Editing a minibinder against the N-acetyltransferase ats1

On the N-acetyltransferase ats1, two helical stretches and their neighboring loops form a patch of prolines and other nonpolar side chains, interspersed with threonines and charged groups. A 65-residue minibinder covers it with two strands and nearby loops. Every binding verdict here comes from a prediction, and the structures too are computed rather than measured.

Target sequence: METRIRPAEPTDIPALLAFVRELAEYERAVEEATATPEQFAAVLFPTDGAPTAYGHVAEVRVAGGEWEAAGMALWFLSFSTWTGTNGIWLEDLYVREQWRGLGLGQALLQALAEICVDRGYHRLEWWVLDWNEPSIGFYRSIGAEAMDEWTRFRLDGRALESLGQ

Starting binder: RRYTREELIEEFLKALAAFEAREIAKGATPDNIPYYAHYLVLEDDDKRYYVFLDGGKIIIIALKK

Here is the predicted structure of the unmutated complex.
């Protein structure tokens, strides 16, 4: 069994959307996973300008076989005004159940951490559902810390539209 | 040379039929064919096209070379 991590390519859009929908199903929110292939293409592979989000794909291969997509990380750049540097916000980290236990989740995080080291970004951040104890345990094992002092706010839907006109 | 939408769909449907036949030959049934793993990449003078299925629809993503 061989494994690898690579940047996402346009041919990955169908697998990425499948993974997003599988993750949404696990979180009991599949109805909210409405992104389209065109939206993914415009964000990840724009014809003009820089991407506003990025992806990495984890792949597996049995000897003599073809590579199969097994998981992904979808992420975008953050910015810290205190350090004047970018960081990475990890939006989705997902490995298909049949491919868990091969270290793919850690390999995806490692690929993002390597980007941070290579580019001088100062942090890699994400959030996790409070009930997800196995994932929280894993994140602590690699040295991540929960940022409990901050409350997240969201303005969306009609309230956002009203404030923005 | 530039592909029309109709030419891209025609090429994709041929490739899809071949993909389905290979999956069935490997023992797949119609309800477990992994359509998300099937795509066709085509190029003409100006663009590269990525053609695949999503939700039963044929999707064409055209990117500048």

The binder's second strand sets Tyr50, Phe52 and Asp54 against the target, and its third adds Ile59, Ile61 and Leu63. Tyr36 and Tyr39 reach in from a loop. Each variant is compared with the parent sequence, meaning the best design up to that point.

The first variant changes Ile59 to Trp, which on this prediction would make binding stronger. From the third strand, isoleucine touches only the target's Pro37, while tryptophan spans Thr36, Pro37 and Glu38. The broad indole ring probably helps by covering more surface, and Trp59 joins the parent sequence.

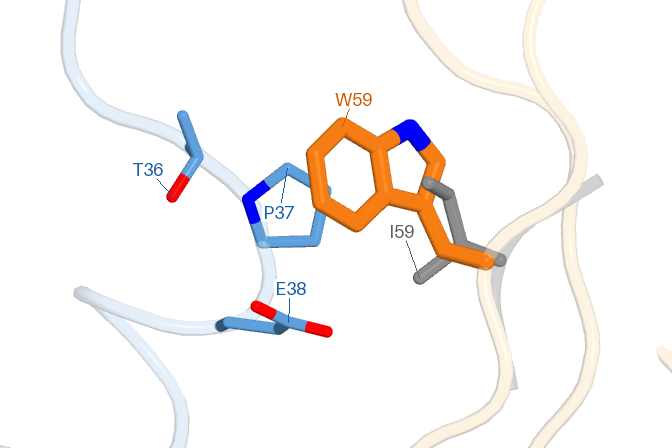
Ile59 to Trp, with the old side chain in gray, the new one in orange and the target's Thr36, Pro37 and Glu38 in blue. Throughout, dashed lines are the polar contacts of just the one model drawn; some don't hold up in repeat predictions, and the text doesn't count them.

With Leu53 to Trp in place, the binder appears to match the parent sequence in the model. This second-strand leucine only grazes the target's Pro14, and tryptophan finds no lasting contact. The neighboring Phe52 also loses touch with the target's Pro37, at no evident cost. Leu53 stays.

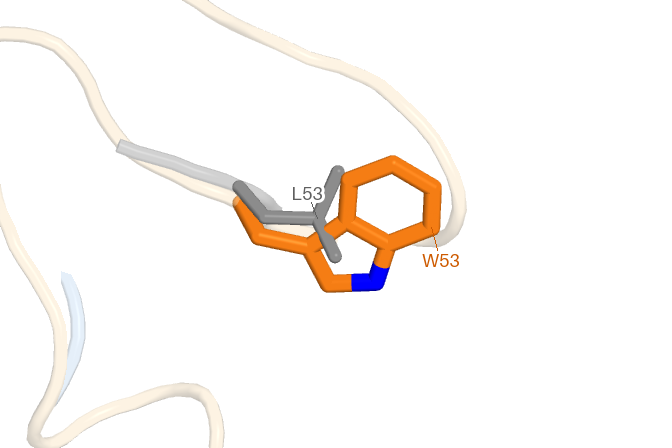
Leu53 to Trp, with no target residue near enough to show.

Ile24 to Met gives a binder predicted to be on par with the parent sequence. The position lies in the first helix, where neither side chain steadily engages the target, so a swap between nonpolar residues presumably has little to act on. The edit is set aside.

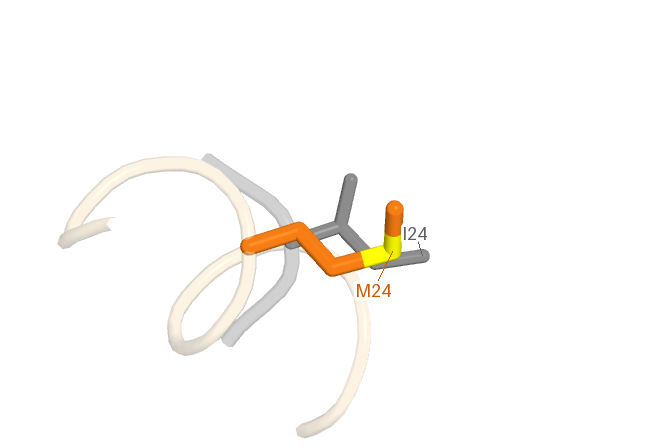
Ile24 to Met, with no target residue within drawing range.

Grafting Lys64 to Pro onto the parent sequence improves its predicted grip. In the loop at the binder's tail, lysine forms a salt bridge with the target's Asp48, and proline trades that for packing against Thr47. An exposed salt bridge is often worth little, and proline's rigid ring may also steady the tail. Pro64 is carried forward.

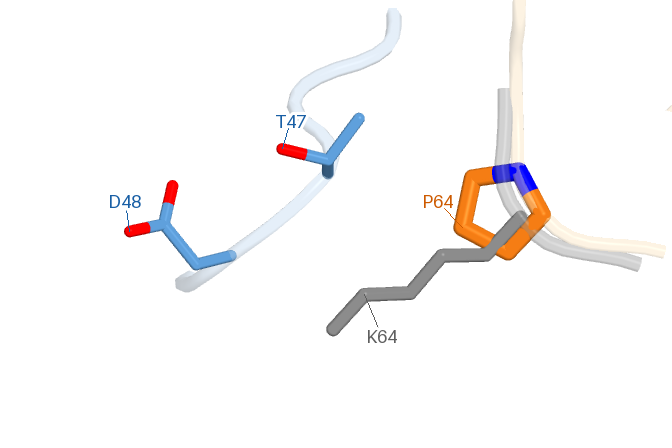
Lys64 to Pro beside the target's Thr47 and Asp48.

Changing Tyr36 to Asn is predicted to make binding weaker. In the current parent sequence, this loop tyrosine lies across the target's Pro14, Ala15 and Ala18 and hydrogen bonds to Arg96. The shorter asparagine keeps Pro14 and Ala18 but loses Ala15 and the hydrogen bond, which plausibly explains the drop. Tyr36 remains.

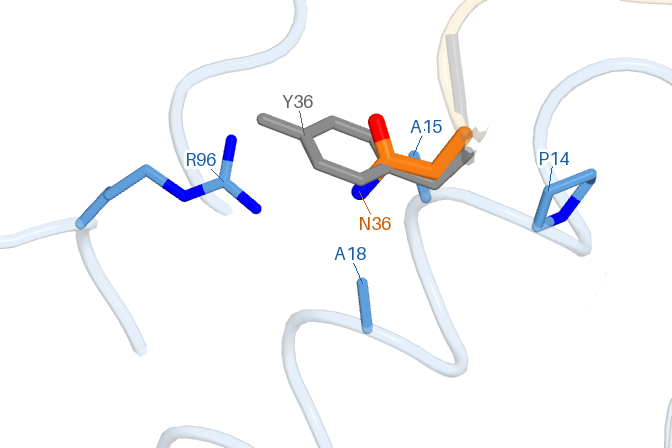
Tyr36 to Asn among the target's Pro14, Ala15, Ala18 and Arg96.

With Ala62 to His, the binder is predicted to fall far short of the parent sequence. This third-strand alanine has no regular contact with the target, and the variant cannot be placed on the target with confidence. The larger ring may disturb the strand or crowd its surroundings, but the contacts do not establish a cause. Ala62 is kept.

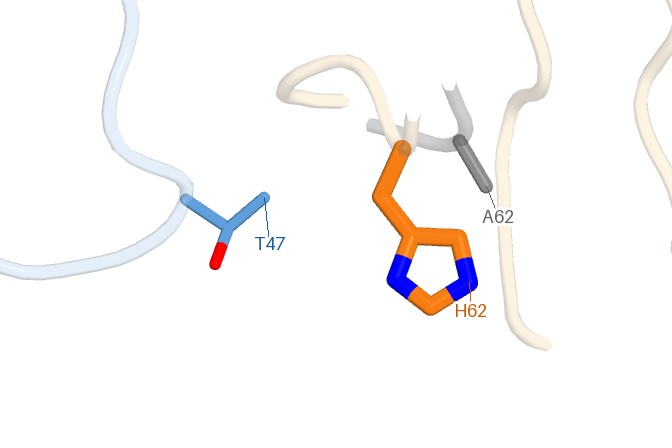
Ala62 to His near the target's Thr47.

Leu63 to Phe yields a binder computed to be about as good as the parent sequence. Leucine rests on the target's Pro10 from the third strand, and phenylalanine reaches Phe45 and Thr47 as well. Touching more residues does not guarantee a gain, and the edit is not adopted.

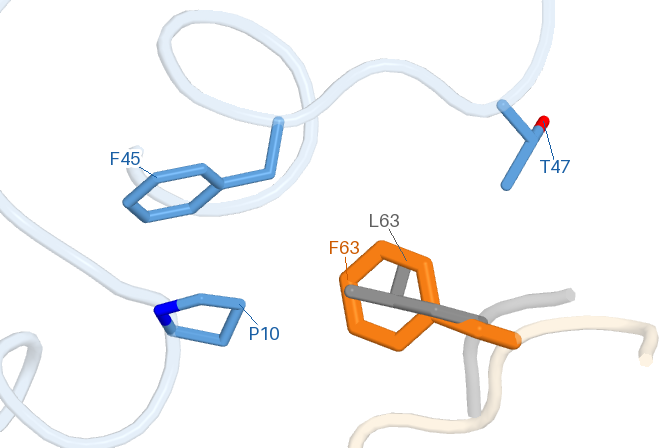
Leu63 to Phe with the target's Pro10, Phe45 and Thr47.

Putting Tyr50 to Ile into the parent sequence leaves its modelled grip about the same. Both side chains sit against the target's Pro10 and Thr11, suggesting that this second-strand site can do without an aromatic ring or a hydroxyl. Tyr50 stays.

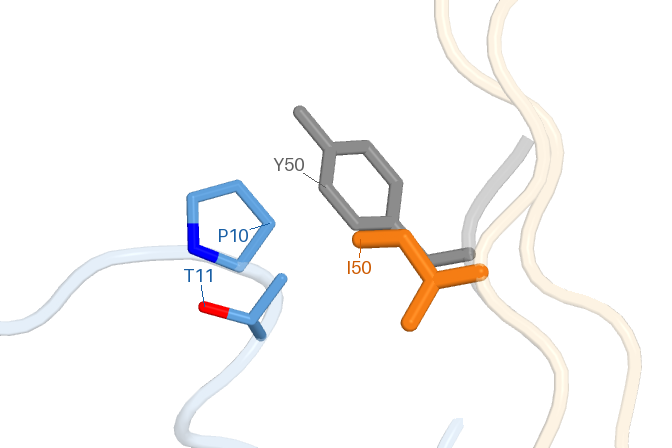
Tyr50 to Ile against the target's Pro10 and Thr11.

On this prediction, Asp54 to Glu would weaken binding. Either acid on the second strand forms a salt bridge with the target's Arg21 and touches Leu17 and Pro37, so the contacts leave the difference unexplained. Glutamate's extra methylene may make the same arrangement harder to hold. Asp54 is retained.

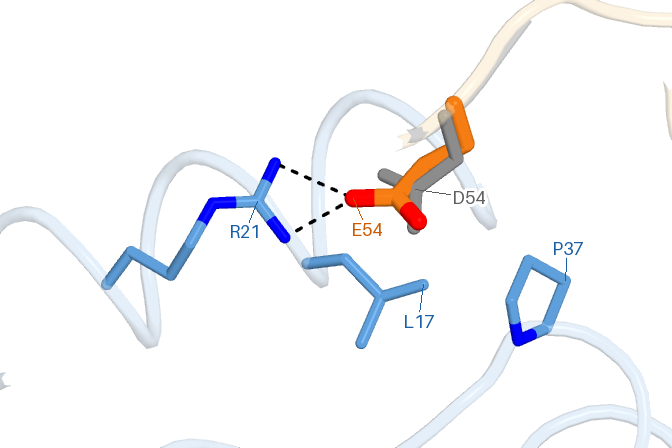
Asp54 to Glu beside the target's Leu17, Arg21 and Pro37.

With Phe52 to Met in place, the modelled binder keeps level with the parent sequence. Methionine meets the same target residues from the second strand: Ile13, Pro14 and Pro37. A flexible hydrophobic chain seems to fill this nonpolar spot about as well as a ring, and Phe52 remains.

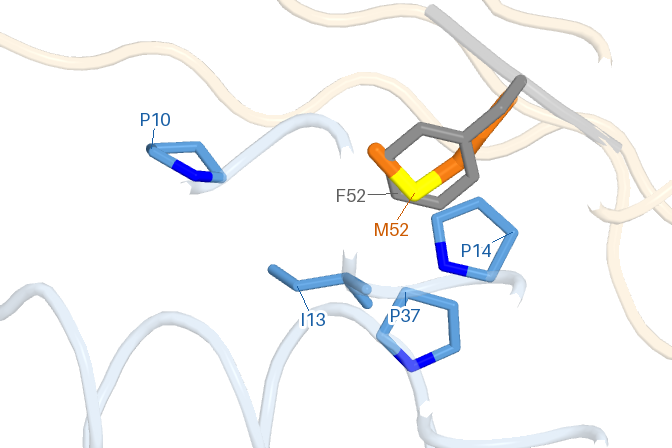
Phe52 to Met among the target's Pro10, Ile13, Pro14 and Pro37.

Tyr36 to Val is expected to make a poorer binder than the parent sequence. Valine holds on to the target's Pro14 alone, giving up Ala15, Ala18 and the hydrogen bond to Arg96. Since both a smaller polar residue and a smaller nonpolar one fall short, tyrosine's reach and hydrogen bonding probably matter here. The edit is dropped.

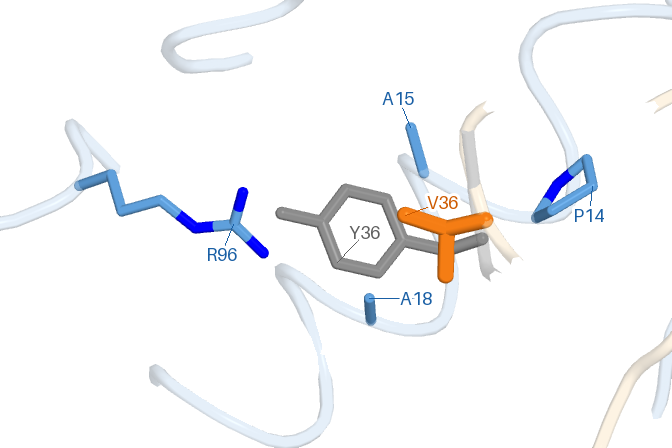
Tyr36 to Val with the target's Pro14, Ala15, Ala18 and Arg96.

Grafting Tyr50 to Asn onto the parent sequence greatly loosens its predicted grip. Asparagine still touches the target's Thr11 but replaces packing on Pro10 with a hydrogen bond to its backbone. Elsewhere, the binder's Ile61 and Pro64 lose the target's Ala41 and Thr47, respectively. Given that isoleucine is tolerated, nonpolar bulk seems to be what this position needs, and Tyr50 is kept.

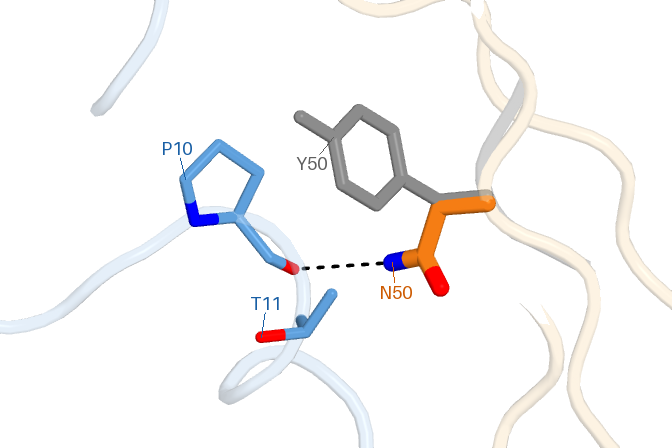
Tyr50 to Asn next to the target's Pro10 and Thr11.

Changing Lys57 to Glu would, by the prediction, make little difference to binding. Neither residue holds a contact with the target from this third-strand position, which may be why even a charge reversal is tolerated. Lys57 stays.

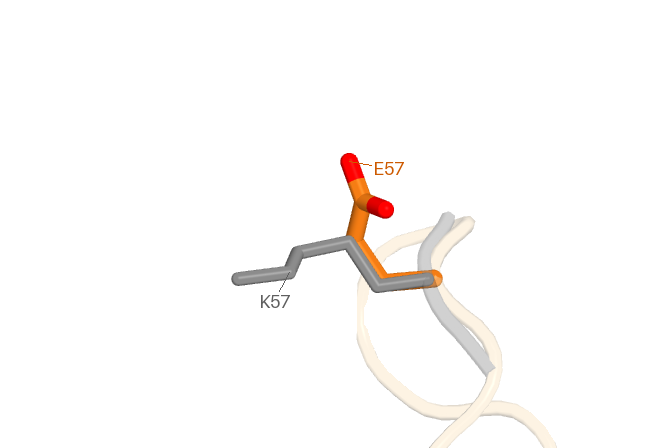
Lys57 to Glu, with no target residue close enough to appear.

With Tyr39 to Val, the binder is predicted to outbind the parent sequence by a wide margin. The loop tyrosine touches only the target's Thr11, whereas valine meets both Thr11 and Pro14. Its compact, branched shape may let the loop settle more snugly against the helix. Val39 enters the parent sequence.

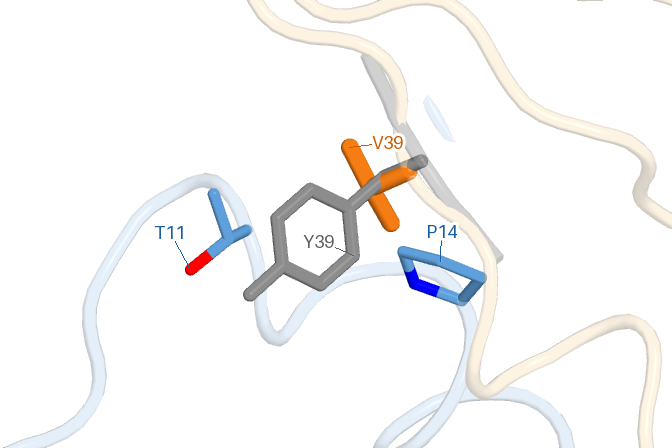
Tyr39 to Val beside the target's Thr11 and Pro14.

Ile61 to Asp is expected to give a far poorer binder than the parent sequence. From the third strand, isoleucine nestles against the target's Pro37, Glu38 and Ala41, while the variant has no reliable bound arrangement. Losing nonpolar surface and bringing a negative charge near Glu38 are plausible causes. Ile61 remains.

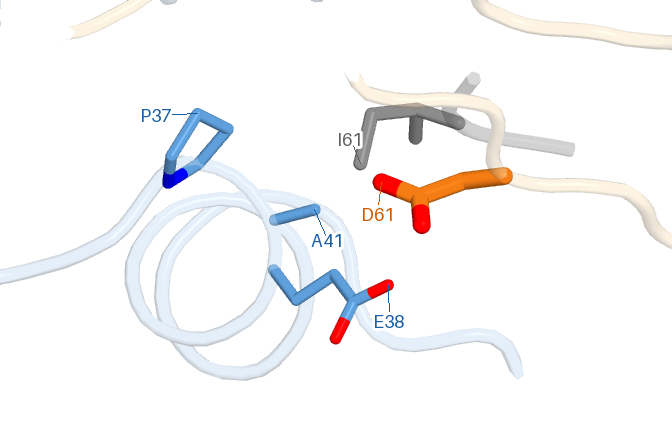
Ile61 to Asp, overlaid on the parent sequence's pose, with the target's Pro37, Glu38 and Ala41.

Introducing Val39 to Gln sharply loosens the computed grip. Glutamine touches the target's Thr11 and hydrogen bonds to its backbone, but loses Pro14. The binder's Phe52 also parts from the target's Ile13, and its Asp54 from Leu17. As at position 50, a new hydrogen bond apparently cannot repay lost packing, so Val39 is retained.

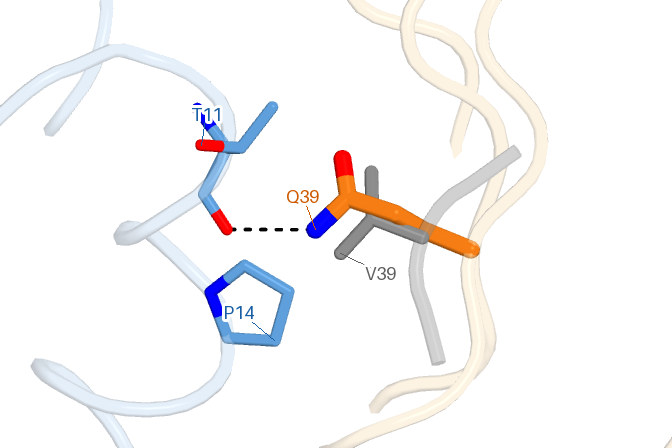
Val39 to Gln near the target's Thr11 and Pro14.

The best design of the series combines Ile59 to Trp, Lys64 to Pro and Tyr39 to Val. It is predicted to bind far better than the starting binder, and its interface is modelled with confidence.

Final binder: RRYTREELIEEFLKALAAFEAREIAKGATPDNIPYYAHVLVLEDDDKRYYVFLDGGKIWIIALPK

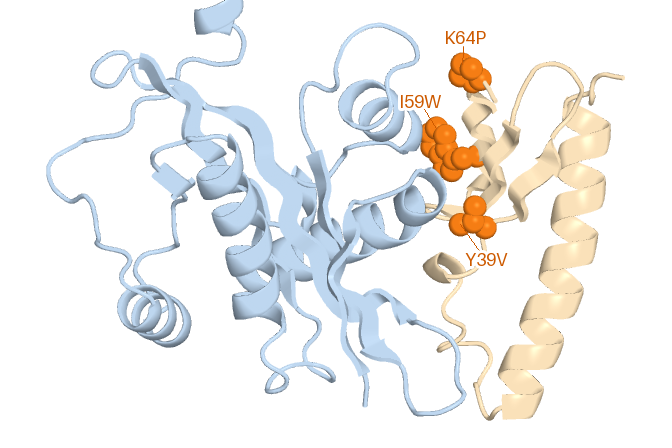
The final complex, with the target in pale blue, the binder in pale orange and the binder's Val39, Trp59 and Pro64 as orange spheres.

Against this target, the predictions favor well-fitted nonpolar side chains over its Pro10, Pro14 and Pro37. On the binder, that means a compact valine at 39, nonpolar bulk at 50 (tyrosine or isoleucine), phenylalanine or methionine at 52, a broad tryptophan at 59 and isoleucine at 61. Leucine or phenylalanine serves at 63, followed by proline at 64. The favored polar contacts go to the target's arginines, with the binder's Tyr36 reaching Arg96 and its Asp54 pairing with Arg21.

The predictions argue against glutamine at 39, asparagine at 50 and aspartate at 61, each of which puts a polar group at a packing site. They also disfavor shortening Tyr36, lengthening Asp54 to glutamate and replacing the small Ala62 with histidine. The edits at binder positions 24, 53 and 57, which have little or no contact with the target, bring no predicted benefit.